Q: The target is a type II toxin-antitoxin system RelE/ParE family toxin from bacteria.

Target sequence: MSIVVKLTDRAHYDLQEIESYSLQRWGRKTANRYLEDIQTVLSLLQEKPDLLRHDPNISTPFKFYRVREHFLICTELEGVLVILTIKHGQLDLPSRILELEPTLLQEADLLHQRLEAAEKKRNRHPPQEISICRTGTCA

Starting minibinder: SEELIREYLRLYRAALRGEIDYEDEEDRERFERLLERMKRSGAFSPADYLRMILRLHRAVKEANQ

Structure prediction before any mutation:
């Protein structure tokens, strides 16, 4: 069962930082492999979202998936798998995610609102008024 | 895939010029449709595909600051 996967702006920035850091620290080949592994995991989760796991030590709607030295922190929101952030694995990672939870949820809600607005625009039907032209014809 | 690369570069250059509004749903859909076609084409390695996403996103966000 395939799910739509979307990244928040934060997740995009996290990926840019991972690329930049890996390139600077270990070079292009390692940075390229890191990005390859991340994209491969994103594609896998699109097909198999059941691979995501809750952290057993904290109460949160977020699910986690490890890729190399990082974790994808995700939530599913109305049929969309939202990648909230991508964080380096650390012992205190669950506690840090709990501290960010309100902000991450707000960012996910904003993304979802944009997706709903786009869906309504595509599905919008002009009123069937005789004098009213369809989109773009009354301009 | 040369057609896809040309389309990507056209969109990327437009993003650099500030002509892509990330909050505009039509612009975002152009972005996403192109990326989906690139993914389905199989012509791009996973790393290149992700890098192209990241560069386009950055160009849009920085130009619309």
């Amino acid at each position: 069962m395939s799910i739509v996967v979307k990244l928040t702006d934060r997740a995009h920035y996290d990926l840019q930082e991972i690329e930049s850091y890996s390139l600077q620290r270990w070079g292009r080949k390692t940075a390229n492999r890191y990005l390859e592994d991340i994209q491969t995991v994103l594609s896998l989760l699109q097909e198999k979202p059941d691979l995501l796991r809750h952290d057993p030590n904290i109460s949160t709607p977020f699910k986690f998936y490890r890729v190399r030295e990082h974790f994808l922190i995700c939530t599913e929101l109305e049929g969309v798998l939202v990648i909230l952030t991508i964080k380096h694995g650390q012992l205190d990672l669950p506690s840090r995610i709990l501290e960010l939870e309100p902000t991450l949820l707000q960012e996910a809600d904003l993304l979802h609102q944009r997706l709903e607005a786009a869906e309504k625009k595509r599905n919008r039907h002009p009123p069937q008024e005789i004098s009213i032209c369809r989109t773009g014809t009354c301009a | 895939s040369e057609e896809l690369i040309r389309e990507y570069l056209r969109l990327y250059r437009a993003a650099l010029r500030g002509e892509i509004d990330y909050e505009d749903e039509e612009d975002r859909e152009r972005f996403e449709r192109l990326l989906e076609r690139m993914k389905r084409s199989g012509a791009f390695s996973p790393a290149d595909y992700l890098r192209m996403i990241l560069r386009l996103h950055r160009a849009v966000k920085e130009a619309n600051q």

All structures here, and all verdicts on whether binding rises, falls or holds, are computed rather than measured.

Does the binder gain or lose predicted affinity with Y22L/L54Q/K61R?

A: It loses a great deal, and no reliable pose emerges. In the starting binder, Y22 has no steady contact, L54 packs against target H12, L15 and Q16, and K61 pairs with target D9. Polar glutamine may suit the leucine's patch poorly, but its effect isn't isolated. The start remains the reference, the best design so far.

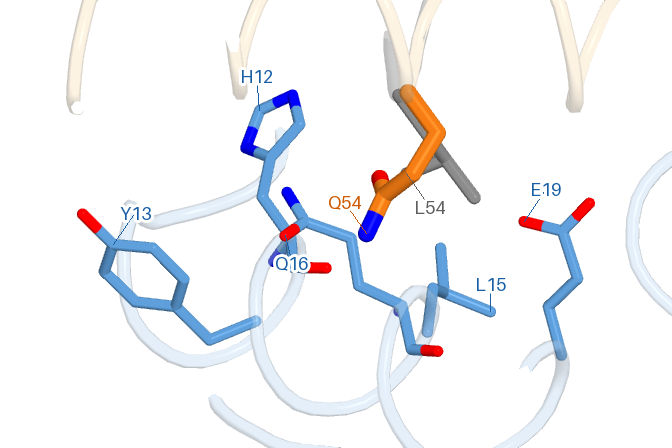
L54Q overlaid on the earlier pose near target H12, L15 and Q16, with the old side chain gray, the new one orange and target residues blue. Here and below, any dashes link polar atoms that lie close in one sampled model; only those that persist from model to model count as bonds in the text.

Q: Is Y49L predicted to bind better, worse or the same as the reference?

A: Far worse, with no convincing placement. Binder Y49, on helix 3, rests against target Q39. The shorter leucine may fail to replace the ring's broad packing surface in this setting.

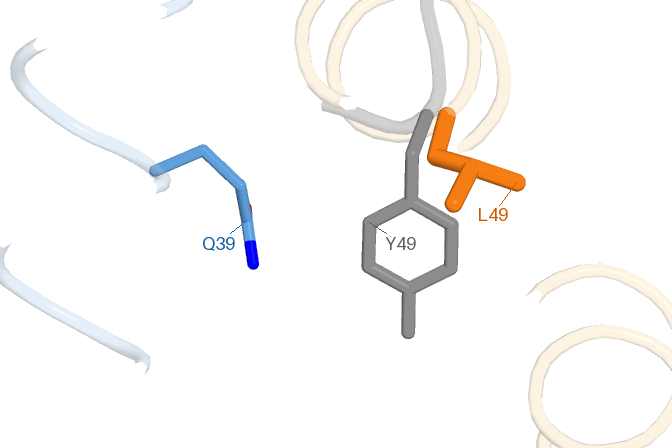
Y49L beside target Q39.

Q: Is modelled binding gained or reduced with Y22L/R28K/P46E?

A: Greatly reduced, leaving the pose uncertain. Binder Y22 has no lasting contact and R28 only grazes target R114, but P46 sits against target E36 and Q39. A glutamate there could be repelled by E36.

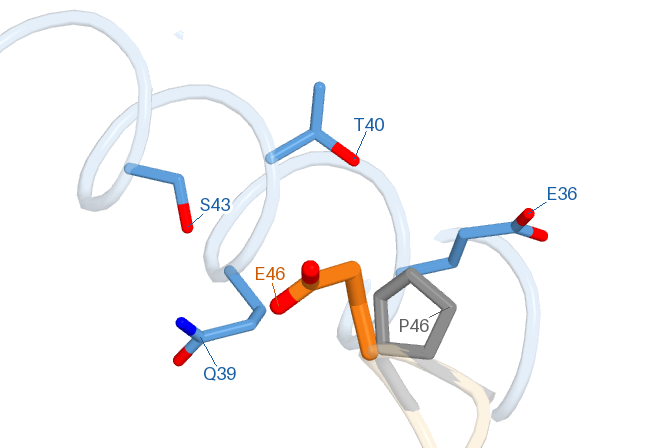
P46E overlaid on the earlier pose near target E36 and Q39.

Q: Does P46F/I53V gain or lose predicted affinity?

A: It loses heavily, with no dependable pose. Phenylalanine may be too bulky where binder P46 meets target E36 and Q39. Valine also shortens binder I53, which only just reaches target H12, so either could contribute.

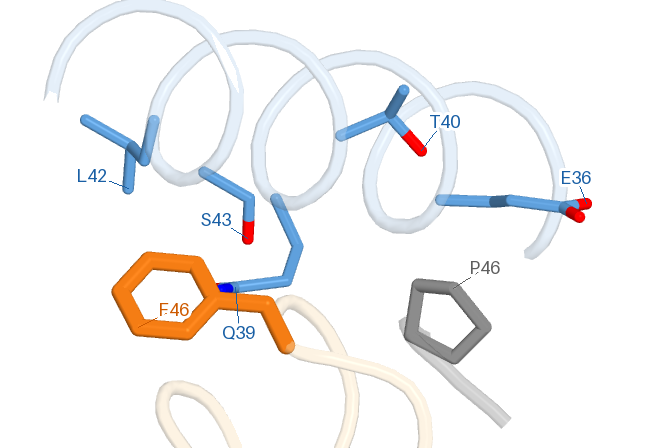
P46F overlaid on the earlier pose near target E36, Q39 and T40.

Q: Is E26Q/L50T expected to bind better, worse or the same?

A: Far worse, and in a different pose. Binder L50 nestles among target L15, L35, I38 and Q39, whereas T50 merely brushes L15. Small, polar threonine probably cannot fill this largely hydrophobic patch. Binder position 26 also loses a faint contact with target K121.

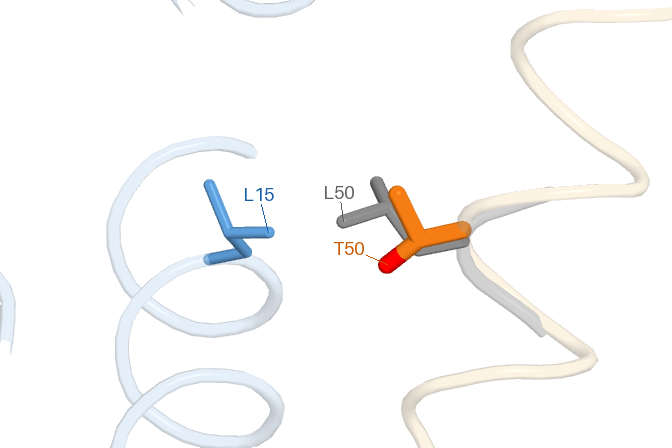
L50T near target L15, with the old binder overlaid on the new pose.

Q: Is predicted binding gained or reduced with R28E?

A: Gained, and this design becomes the reference. Binder R28, on helix 2, grazes target R114, while E28 lightly touches target L115 and A118. Such faint contacts explain little, but a negative charge plausibly suits the neighborhood of R114 better than a positive one.

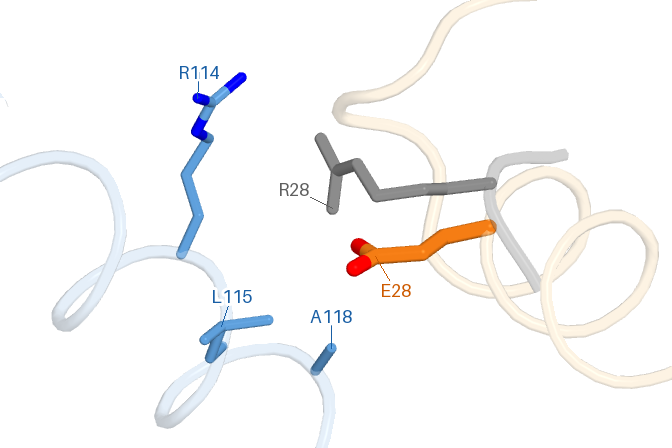
R28E with target R114, L115 and A118.

Q: Does R33K/L35E gain or lose computed affinity against that reference?

A: It loses sharply, and no trustworthy pose remains. Neither binder residue has a steady target contact beforehand, so the contacts don't explain it. Replacing leucine with a charge might disturb the binder's own packing.

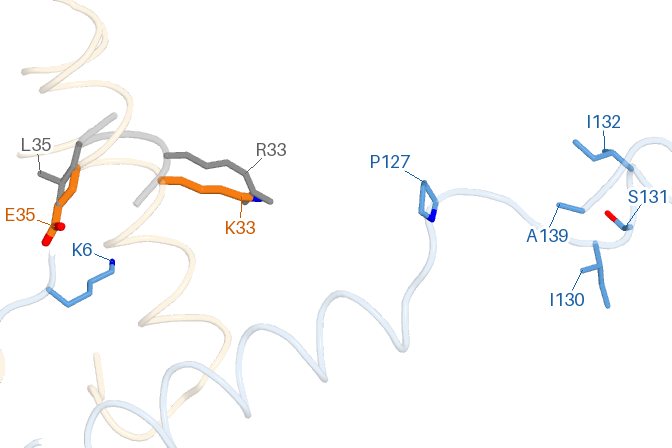
R33K/L35E with target K6, P127, I130 and I132.

Q: Is E25Q/L35Y/L54Y better, worse or the same for predicted binding?

A: Far worse, without a reliable placement. In the reference, binder E25 lies against target K121 and hydrogen-bonds to the backbone of R122, while binder L35 has no steady partner. Tyrosine may crowd the site of binder L54 against target H12, L15 and Q16, though the effects can't be separated.

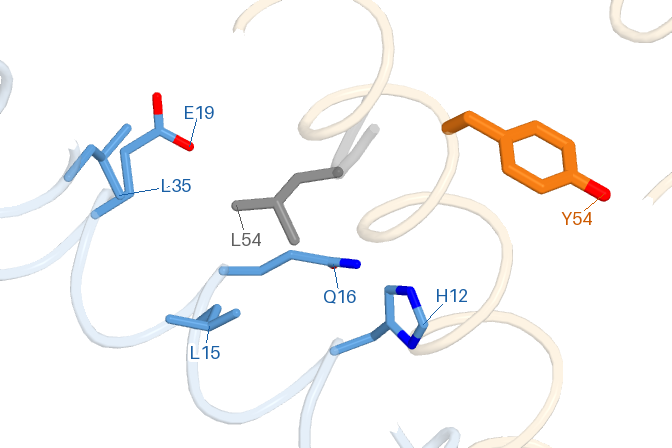
L54Y overlaid on the earlier pose near target H12, L15 and Q16.

Q: Is modelled binding gained or reduced with E25S/L50R/R51Y?

A: Greatly reduced, and the binder sits differently. Binder L50 originally packs against target L35, I38 and Q39, while R51 forms a salt bridge with target E19 and a hydrogen bond with N32. Now R50 pairs with target E17 and hydrogen-bonds to Y13, Y51 lies against target D9, R10 and Y13, and S25 has no steady contact. Burying a charge in the original hydrophobic patch is probably costly.

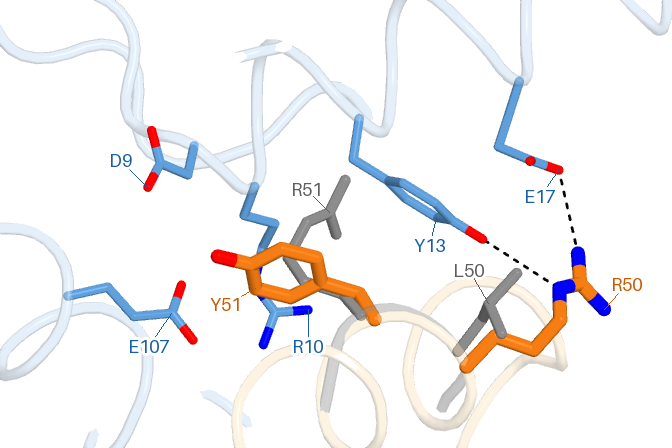
L50R/R51Y near target D9, R10, Y13 and E17, with the old binder overlaid on the new pose.

Q: Does E23Y/E25Q/I53H gain or lose predicted affinity?

A: It loses affinity. Binder Y23 retains packing against target R114 and adds a hydrogen bond to D9, while H53 hydrogen-bonds to target H12. Binder Q25 meets target A118 instead of K121 and the R122 backbone. The new bonds may not repay that loss and the cost of displacing water.

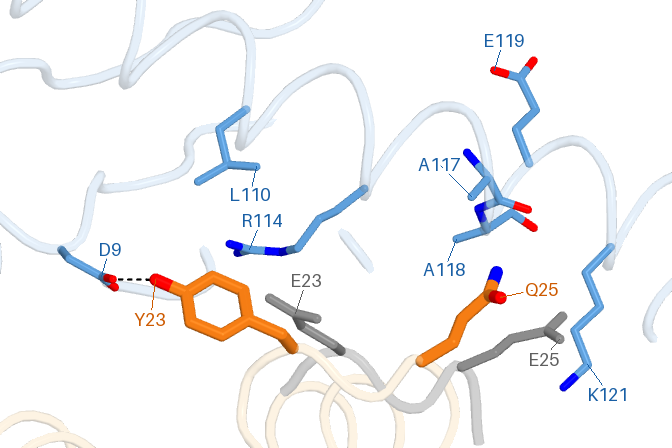
E23Y/E25Q with target D9, R114, A118 and K121.

Q: Is E36L/P46L/R55N expected to bind better, worse or the same?

A: Worse, in another pose. Binder position 46 moves from target E36 and Q39 to H12, Y13 and Q16. Binder L36 loses contact with target C138, and neutral N55 cannot keep arginine's salt bridge to target E19. No single substitution can be blamed.

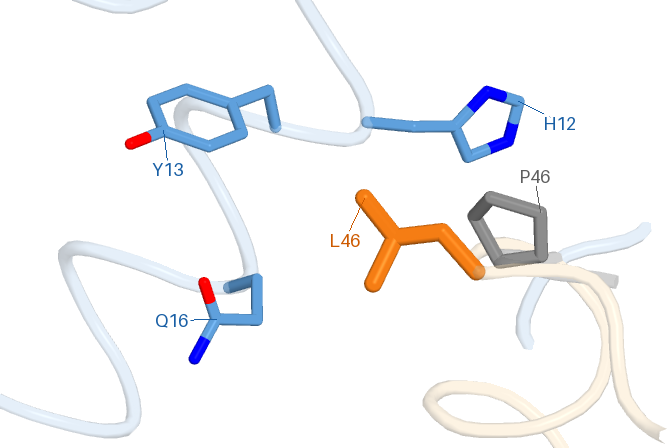
P46L near target H12, Y13 and Q16, with the old binder overlaid on the new pose.

Q: Is predicted binding gained or reduced with E25P/L54I?

A: Gained, and both substitutions join the reference. Binder P25 gives up the hydrogen bond to target R122 but packs against A117, A118 and K121, and binder E26 gains a salt bridge to target K121. Binder I54 keeps target L15 and Q16 while losing H12. Proline may steady the start of helix 2, though either substitution could supply the gain.

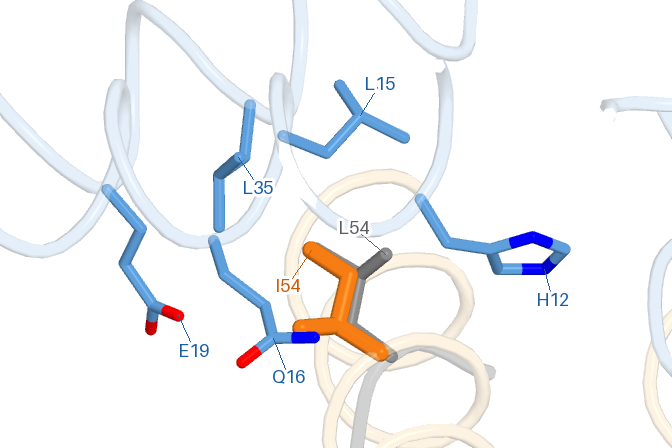
L54I with target H12, L15 and Q16.

Q: Does E29D/Y49L gain or lose computed affinity?

A: It loses affinity, and the pose shifts. Binder D29 trades packing against target P127 for a salt bridge with R122, but L49 fails to hold target Q39. The links from binder E26 to target K121 and binder K39 to target Q46 also disappear, and these losses probably outweigh the new bridge.

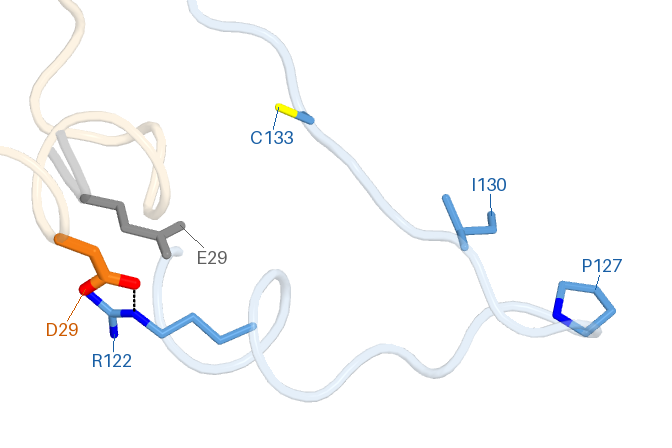
E29D with target R122 and P127.

Q: Is F31Y/L35D/I53F predicted to bind better, worse or the same?

A: Far worse, with no credible pose. Binder F31 and L35 have no steady target contacts and I53 only skims target H12, so lost contacts explain little. Aspartate, a poor helix former, might destabilize helix 2.

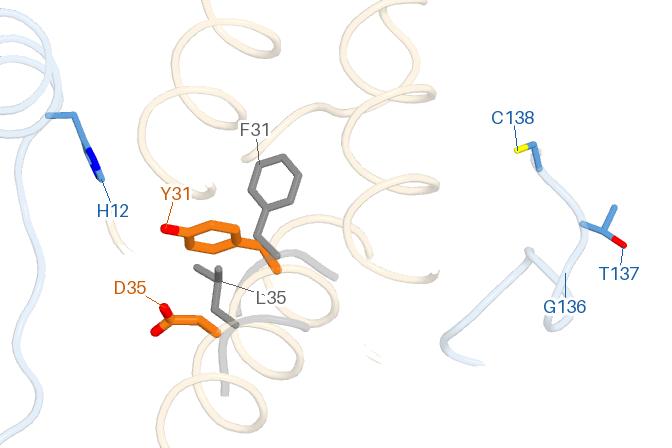
F31Y/L35D with target H12, T137 and C138.

Q: Is modelled binding gained or reduced with E28Y/A47N?

A: Greatly reduced, and the placement becomes uncertain. Binder A47 fits against target N32, L35 and E36, where asparagine may lack room. E28Y also removes a negative charge near target K6, so both are suspects.

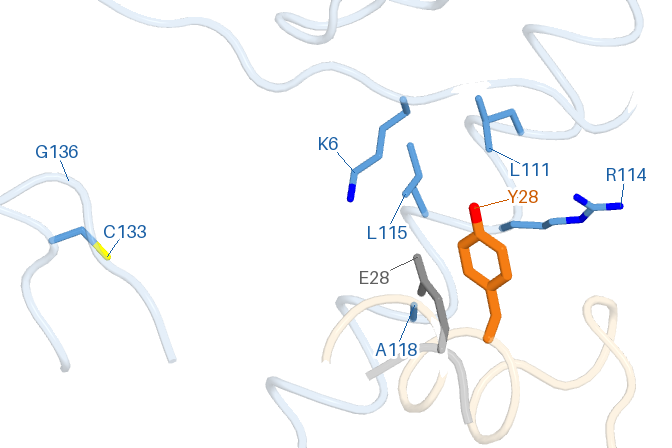
E28Y with target K6, R114, L115 and A118.

Q: Does F31I/Y49L/I53R gain or lose predicted affinity?

A: It gains, and becomes the reference. Where binder I53 hardly reaches target H12, R53 packs against L7 and H12 and hydrogen-bonds to H12. Arginine offers both a long stem for packing and a polar tip. Binder I31, like F31, has no steady contact. The pose shifts, costing binder E32 its salt bridge with target K6 and bringing binder E23 near the like-charged target D9.

Binder L49 keeps target Q39 this time, so the effect of Y49L seems to depend on its surroundings. R53 is a plausible source of the gain, but isn't tested alone.

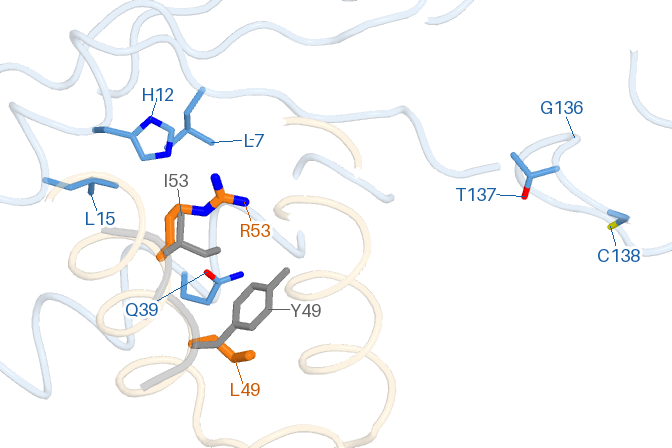
Y49L/I53R with target L7, H12 and Q39.

Q: Is L50I/I54V expected to bind better, worse or the same?

A: About the same, so the reference stays. Binder I50 keeps target L15, L35 and Q39 but loses I38, and V54 still meets target L15 and Q16. Elsewhere some packing is gained and some lost. Similar aliphatic side chains apparently cover this patch adequately.

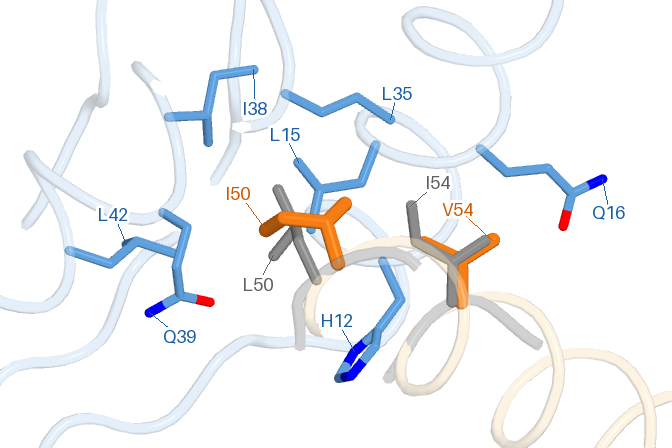
L50I/I54V with target L15, Q16, L35, I38 and Q39.

Q: Is predicted binding gained or reduced with L49Q?

A: Neither; it's essentially unchanged, and the reference keeps L49. Binder Q49 also rests against target Q39, although binder A47 loses target L35. In this setting, position 49 seems to need neither a ring nor a strictly hydrophobic side chain.

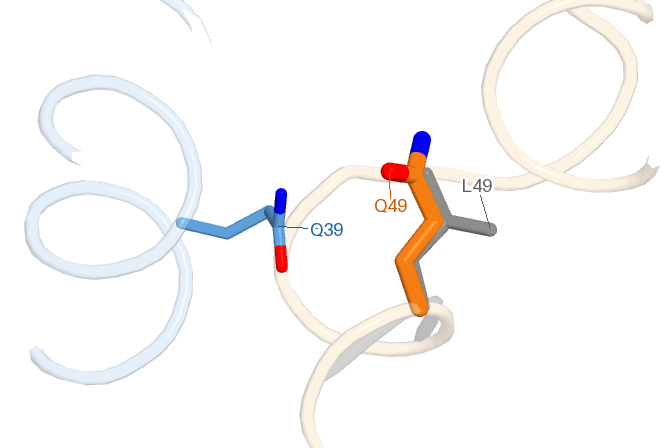
L49Q beside target Q39.

Q: Which design is best overall?

A: The one carrying E25P/R28E/F31I/Y49L/I53R/L54I. It is predicted to bind far better than the start, with a confidently modelled interface.

Its sequence: SEELIREYLRLYRAALRGEIDYEDPEDEERIERLLERMKRSGAFSPADLLRMRIRLHRAVKEANQ

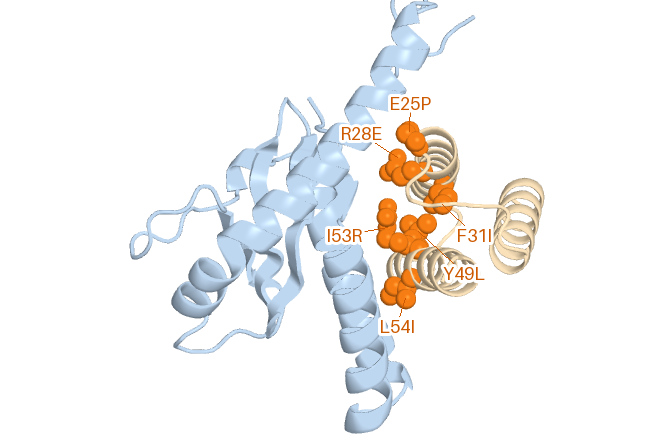
The whole final complex, with the target pale blue, the binder pale orange and side chains that differ from the start as orange spheres.

Q: What does this target want from a binder?

A: The predictions favor an interface centered on binder helix 3, with aliphatic side chains at 50 and 54 covering the patch around target L15 and L35. Compact binder P46 and A47 sit at one end, and R53 reaches target L7 and H12. Binder position 49 meets target Q39, tolerating leucine or glutamine alongside I31 and R53.

Around this center, binder R51 and R55 pair with target E19, and binder H57 and K61 engage target D9. On helix 2, the favored design sets P25 against target A118, with acidic E26 and E28 facing target K121 and K6.

The predictions disfavor designs with polar or charged residues at binder 50, glutamine or tyrosine at 54, larger residues at 46 or 47, or replacements of binder L35. Each of these warnings comes from combined substitutions, so the individual effects remain inferences.